# An antibody Fv against pig CD59

The target is the UPAR/Ly6 domain of pig (Sus scrofa) CD59, a cell-surface glycoprotein that protects cells from complement attack.

Target sequence: LQCYNCINPAGSCTTAMNCSHNQDACIFVEAVPPKTYYQCWRFDECNFDFISRNLAEKKLKYNCCRKDLCNKSDATIS

Starting Fv: VH: EVQLVESGGGLVQPGRSLRLSCTASGFTLSDYWMDWVRQAPGKGLEWVAEISPGDDHIHTEYAESVKGRFTISRDDSKSIVYLQMNSLRTEDTALYYCTRDPFGPNSLSDIYGMDVWGKGTTVTVSS VL: DIQMTQSPSSVSASVGDRVTITCRASQSIRNYLNWYQQKPGKAPKLLIYKASSLQSGVPSRFSGSGSGTDFTLTISSLQPEDFASYFCQQRYSDIPTFGGGTKVEME

Folding the sequences together gives this model.
Amino acid sequence: LQCYNCINPAGSCTTAMNCSHNQDACIFVEAVPPKTYYQCWRFDECNFDFISRNLAEKKLKYNCCRKDLCNKSDATIS
Amino acid sequence: EVQLVESGGGLVQPGRSLRLSCTASGFTLSDYWMDWVRQAPGKGLEWVAEISPGDDHIHTEYAESVKGRFTISRDDSKSIVYLQMNSLRTEDTALYYCTRDPFGPNSLSDIYGMDVWGKGTTVTVSS
Amino acid sequence: DIQMTQSPSSVSASVGDRVTITCRASQSIRNYLNWYQQKPGKAPKLLIYKASSLQSGVPSRFSGSGSGTDFTLTISSLQPEDFASYFCQQRYSDIPTFGGGTKVEME
């Protein structure tokens, strides 16, 4: 599985990586104050408690997906 | 139908306590950040408190004007959010709304607004 | 806290008028600004999120613009149902704050 891998890029995330054997998902996270995360993830850890603890972010929205490079934000750079 | 219904408002004397309830239906409450917003008579909107989803790592935040006096909590098994209001003051007189915060799961959506509001419950604090 | 200054506090207008409401933040909030409509006796309703995106079911006569510190809500042709109060809200920081509101009333 291949995922985007960026922390708070200025624009679109263009860096990709191959996930470890135990990482069966990609994640996109947007935290408040605004900060975005793109990384490999475990699908069974795709819930607020694990994500919040792992990223040390209090308020966030997230999406997990299971296709190559699927963790992209639809947020436009204005 | 997604709905929030507040209850528990009333007339109370300064210094007393009151607990508001917000009953959620039509969505999984445990997935969402939930907020209280109040509106004094003839005034604008004031954010009061918020509570995170989840069971193990619950985060709460409060407006400075209510910090130490108000406590937000949730009972996801009953689909209810509470606001415990202690040491009430006359300036706490307002219509209290329960709101759903868009920071729920499963979305690449750009929605960052409070998308569901209840009808509100009135709290009047006077002697 | 991020202060939100909304102007004007009230507007008298007629059906068909173009109405413009402004909101200024005390620091950059990028585009994390929402607009709400509140009709008398009703709960607020989300109109616009992220400065310029219309919420589902909102008529196209409503539009939002701006980024950084200065934001505008425009009603291109006022309808009878648009007489209401309008509030901006920032969602950039942990503590969301509202503007003071703008009441749009019949001339």

The site on CD59 includes the K58–C64 stretch, nearby E30 and V32–P34, and helical residues F48, D49 and R53. Numbering runs sequentially along each chain, without an antibody scheme. All structures and binding effects here are computed, and none is measured.

Each mutant is compared with the parent, the best design up to that point. Its substitutions carry forward only if it becomes the new parent.

## The heavy-chain loops and their light-chain neighbors

Heavy-chain E50V is predicted to destabilize the complex. In the parent, E50 forms a salt bridge with CD59 K59, which valine cannot do. The mutant has no reliable pose, so loss of the charge pair is an inferred cause.

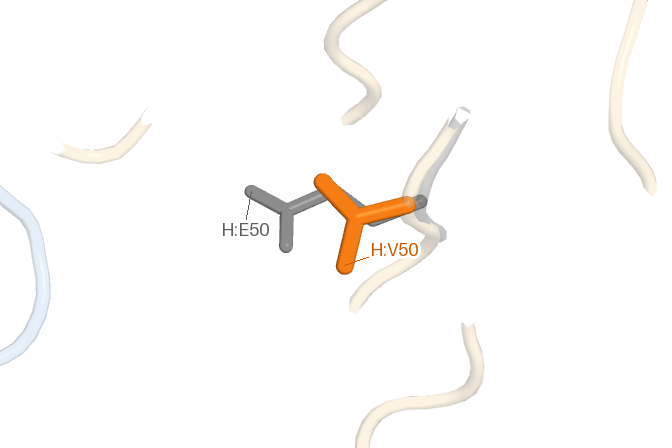
Heavy-chain E50V, with the parent overlaid on the mutant pose; close-ups show the old side chain in gray, the new one in orange and any target residues in blue. Throughout, dashed lines are the polar contacts of just the one model drawn; only those that persist from model to model count as bonds in the text.

Heavy-chain H59E+F103Q comes out behind in the prediction. H59 rests against CD59 F48 and K58, while F103 lies across V32, K59, L60 and K61. Replacing both rings with flexible polar groups probably sacrifices packing, but the new geometry is uncertain and neither substitution is isolated.

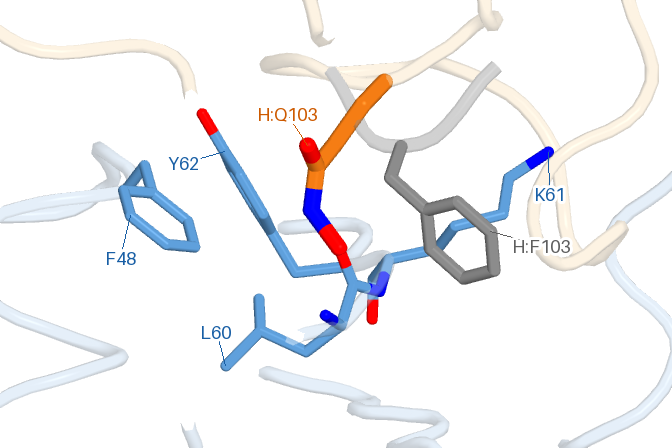
Heavy-chain F103Q with CD59 F48, L60, K61 and Y62, the parent overlaid on the mutant pose.

With heavy-chain Y112K, the Fv is less likely to bind, by the model. The tyrosine hydrogen-bonds to CD59 E30 and packs against E30 and K61. Lysine could in principle pair with E30, but it lacks the broad ring and would bring positive charge near K61. Either might explain the result, though the model cannot place this mutant with confidence.

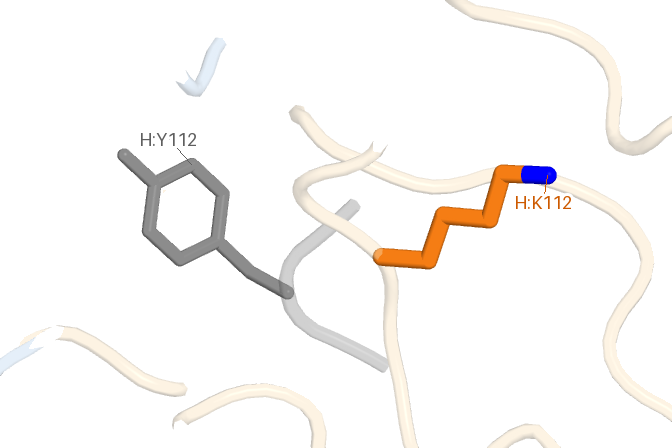
Heavy-chain Y112K, with the parent overlaid on the mutant pose.

Heavy-chain S52V is predicted to be tolerated, with no gain. The serine touches CD59 F48, a plausible partner for a small hydrophobic side chain, but no dependable structure shows whether valine reaches it.

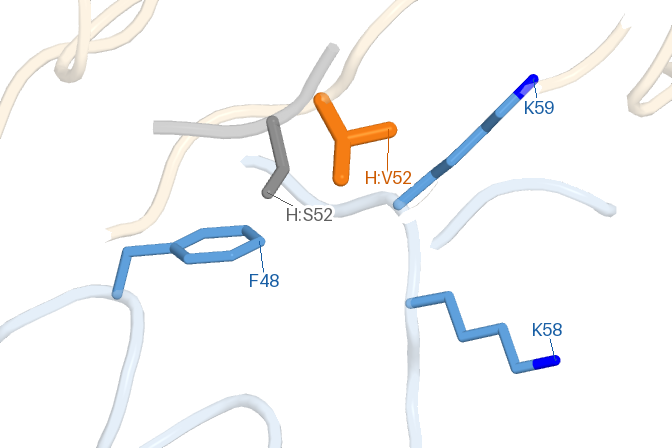
Heavy-chain S52V with CD59 F48, K58 and K59.

The prediction puts heavy-chain H57D+S107V + light-chain Y32V behind the parent. H57 packs against and hydrogen-bonds to CD59 R53, S107 only grazes K61–N63, and Y32 hydrogen-bonds to E30 while leaning on P34. Removing the two hydrogen-bonding rings may be the cost, although the pose is unresolved and the effects cannot be separated.

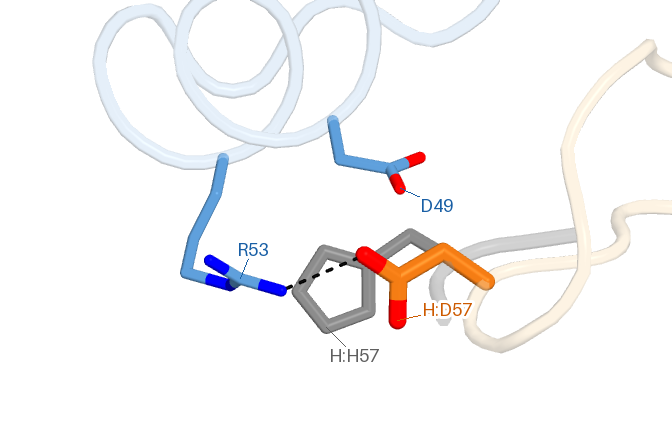
Heavy-chain H57D with CD59 D49 and R53.

Heavy-chain D101Q is predicted to be damaging. Like heavy-chain E50, D101 forms a salt bridge with CD59 K59. Glutamine is polar but neutral, so the result suggests that charge matters here, even without a trustworthy mutant pose.

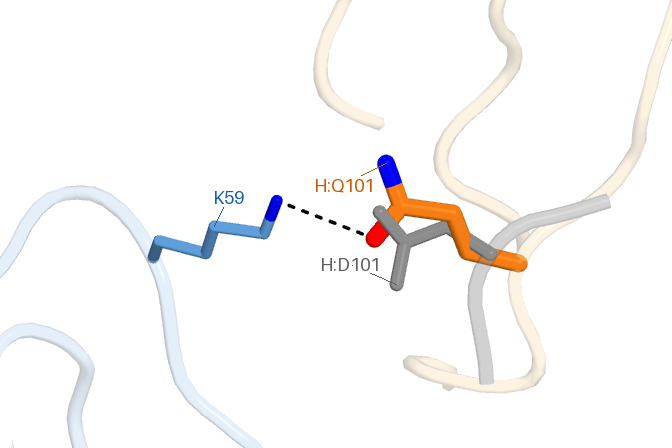
Heavy-chain D101Q with CD59 K59.

Heavy-chain S109Y comes out about level in the prediction. S109 makes a backbone hydrogen bond to CD59 K61, which may depend little on the side chain at 109. Where the tyrosine settles is unclear, and the starting design remains the parent.

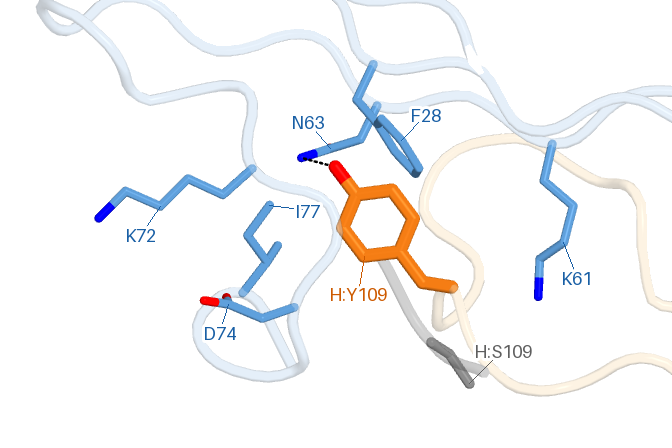
Heavy-chain S109Y with CD59 F28, K61, N63, K72, D74 and I77.

## CDR-H3 and the light chain along the strands and P34 loop

Heavy-chain P53A+Y112W + light-chain D94L is predicted to stabilize the complex and becomes the parent. W112 gives up the tyrosine's hydrogen bond to CD59 E30, keeps the packing against E30 and K61, and adds V32. Where D94 only skims the target, L94 fits against V32, P33 and K59.

A53 loses the proline's contact with CD59 F48. Heavy-chain H59 also leaves F48, and hydrogen bonds from heavy-chain D55 and H57 to CD59 D49 and R53 disappear. Better nonpolar coverage around V32 plausibly outweighs these losses, but no single substitution can take the credit.

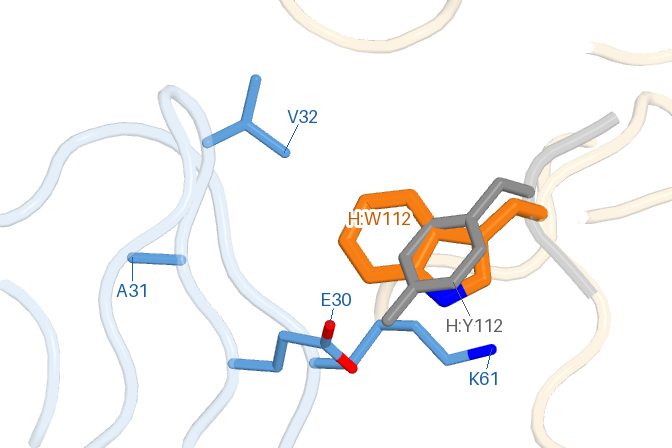
Heavy-chain Y112W with CD59 E30, A31, V32 and K61.

Heavy-chain F103L + light-chain Y92W+L94Q falls far behind in the prediction. In the parent, F103 and L94 both contact CD59 V32 and K59, and Y92 covers P34. A smaller side chain at 103, a bulkier one at 92 and a polar one at 94 may together spoil this fit. The model yields no firm pose to check that against.

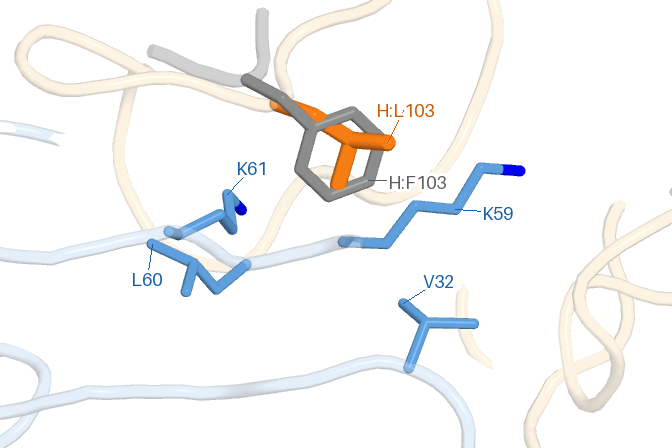
Heavy-chain F103L with CD59 V32, K59, L60 and K61.

Heavy-chain S109T leaves predicted stability about the same. Threonine keeps the backbone hydrogen bond to CD59 K61 and adds another hydrogen bond to it. Heavy-chain H57 regains its bond to CD59 R53, and heavy-chain L108 meets F28 and K61. The contacts do not explain the lack of benefit.

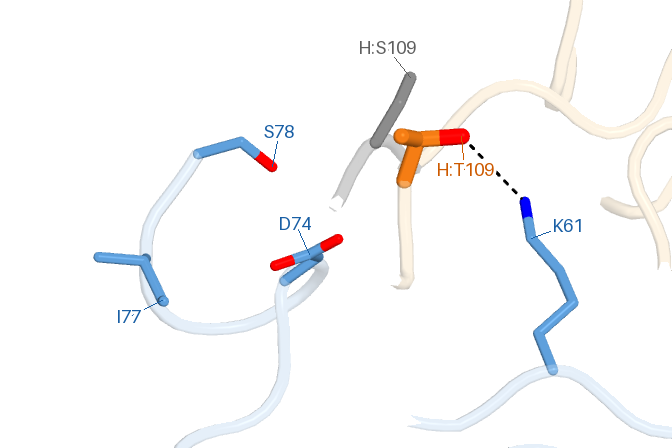
Heavy-chain S109T with CD59 K61, D74, I77 and S78.

Light-chain R30F is about as likely to bind as the parent, by the model. Arginine only brushes CD59 P34, and phenylalanine finds no lasting contact. Although some heavy-chain contacts shift, this position seems too peripheral to matter much.

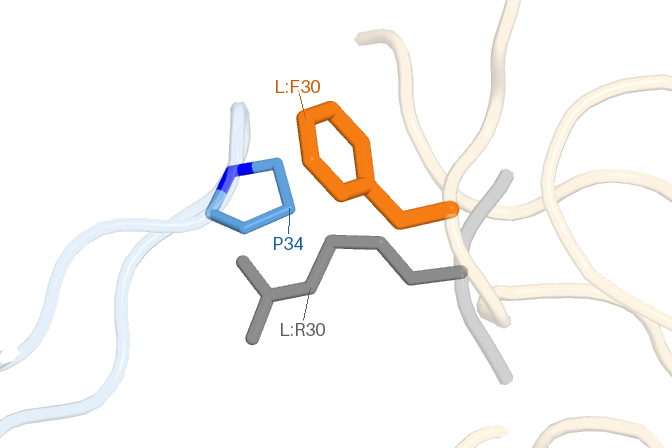
Light-chain R30F with CD59 P34.

Heavy-chain F103W+P105V+L108F is predicted to be tolerated but no better, so the parent stays. W103 covers the same CD59 residues as phenylalanine, V105 lightly touches K61 and Y62, and F108 turns a glancing contact with N63 into packing. Neighboring residues gain contacts along the strand, while heavy-chain H59 loses CD59 K58. Position 103 appears to accept a larger aromatic ring, at least in this combination.

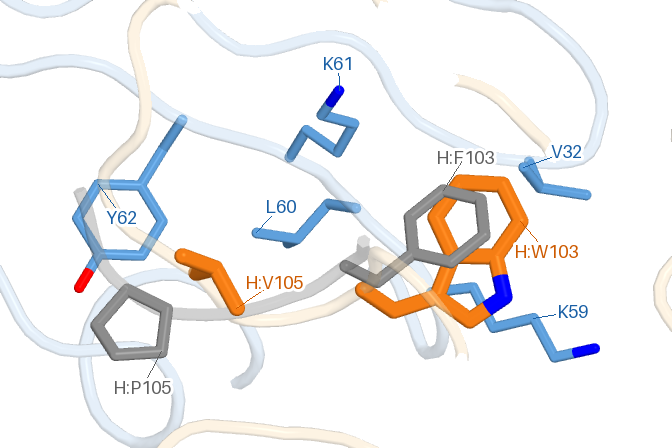
Heavy-chain F103W+P105V with CD59 V32 and K59–Y62.

Heavy-chain P105T comes out ahead in the prediction and is carried forward. The parent's proline has no steady partner, and threonine only just reaches CD59 Y62. The gains lie elsewhere in the heavy chain: G104 forms a backbone-to-backbone hydrogen bond with CD59 L60, P102 packs against K61, and D55 recovers its backbone bond to D49.

Removing proline's constraint may help the loop align with the strand. However, the same G104 and P102 contacts appear in the P105V combination without a net gain, so this is at most a partial explanation.

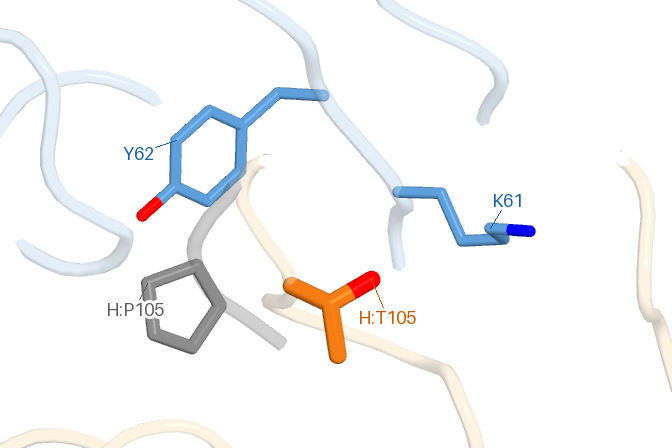
Heavy-chain P105T with CD59 K61 and Y62.

## The F48–D49 helix

Heavy-chain W33F+D56E is predicted to be strongly advantageous and becomes the parent. F33 retains the tryptophan's contacts with CD59 F48 and K59 but drops K58, and heavy-chain A53 now packs against F48. Whereas D56 sits near the like-charged CD59 D49, E56 makes a backbone hydrogen bond to it.

The smaller ring and longer acid may let CDR-H2 settle better on the helix, though their contributions cannot be separated. Charge relief alone is a doubtful explanation, because heavy-chain D55 now brings its own charge close to D49.

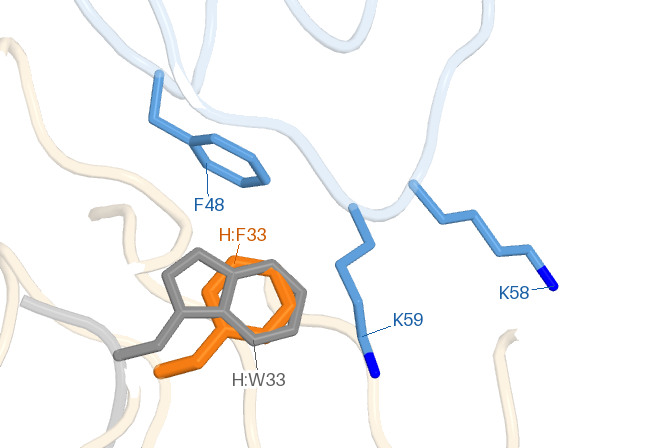
Heavy-chain W33F with CD59 F48, K58 and K59.

## The Y62 strand edge and the E30–P34 patch

By the model, heavy-chain T105D + light-chain Y32I+L94V is far less likely to bind. In this parent, T105 pairs backbone to backbone with CD59 Y62; D105 merely grazes the strand, and heavy-chain N106 loses its hydrogen bond to the CD59 C64 backbone. I32 loses the tyrosine's bond to E30 and most of its contact with P34. V94 keeps V32 and a backbone bond to K59 but no longer packs against P33 or K59.

Heavy-chain E56 and D110 also approach the like-charged CD59 D49 and D74. Any of these changes may contribute, and the parent is retained.

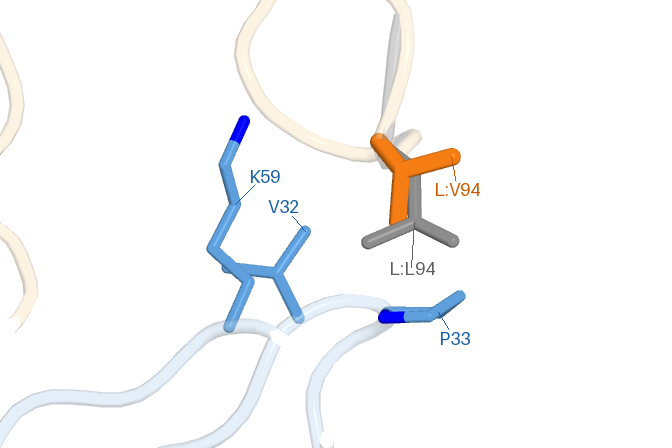
Light-chain L94V with CD59 V32, P33 and K59.

## The whole interface

The best design carries heavy-chain W33F+P53A+D56E+P105T+Y112W and light-chain D94L. It comes out far ahead of the starting Fv in the prediction, with a confidently modelled interface.

Final Fv: VH: EVQLVESGGGLVQPGRSLRLSCTASGFTLSDYFMDWVRQAPGKGLEWVAEISAGDEHIHTEYAESVKGRFTISRDDSKSIVYLQMNSLRTEDTALYYCTRDPFGTNSLSDIWGMDVWGKGTTVTVSS VL: DIQMTQSPSSVSASVGDRVTITCRASQSIRNYLNWYQQKPGKAPKLLIYKASSLQSGVPSRFSGSGSGTDFTLTISSLQPEDFASYFCQQRYSLIPTFGGGTKVEME

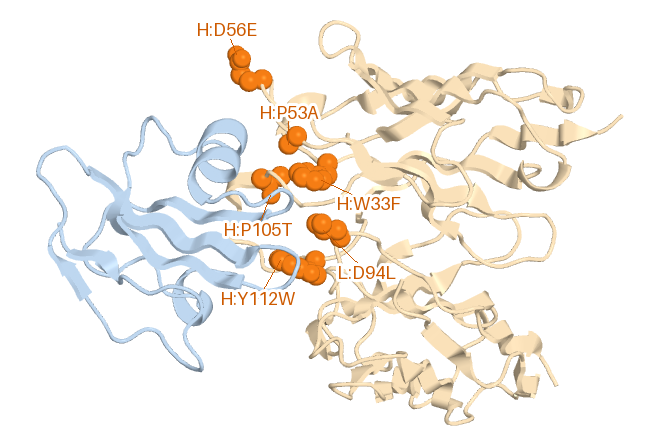
The final complex, with CD59 in pale blue, the Fv in pale orange and side chains that differ from the start as orange spheres.

The predictions favor a binder that covers CD59 V32–P34 and K59–K61 with rings and nonpolar side chains: aromatics at heavy-chain 103 and 112, leucine at light-chain 94, and tyrosines at light-chain 32 and 92. Threonine is preferred to proline at heavy-chain 105, where the CDR-H3 backbone pairs with CD59 L60 and Y62. At the F48–D49 helix, heavy-chain F33 and E56 are favored as a pair.

Acids appear to suit the target's lysines. Heavy-chain E50 and E61 pair with CD59 K59 and K58, and heavy-chain D101 is preferred to glutamine, although its salt bridge is not seen in the final interface. The substitutions tried at heavy-chain 52 and 109 and light-chain 30 make little predicted difference.

The predictions argue against neutralizing heavy-chain E50 or D101 and against lysine at heavy-chain 112. On the less direct evidence of combined substitutions, they also disfavor removing the rings at heavy-chain 103 or light-chain 32, and making light-chain L94 shorter or polar.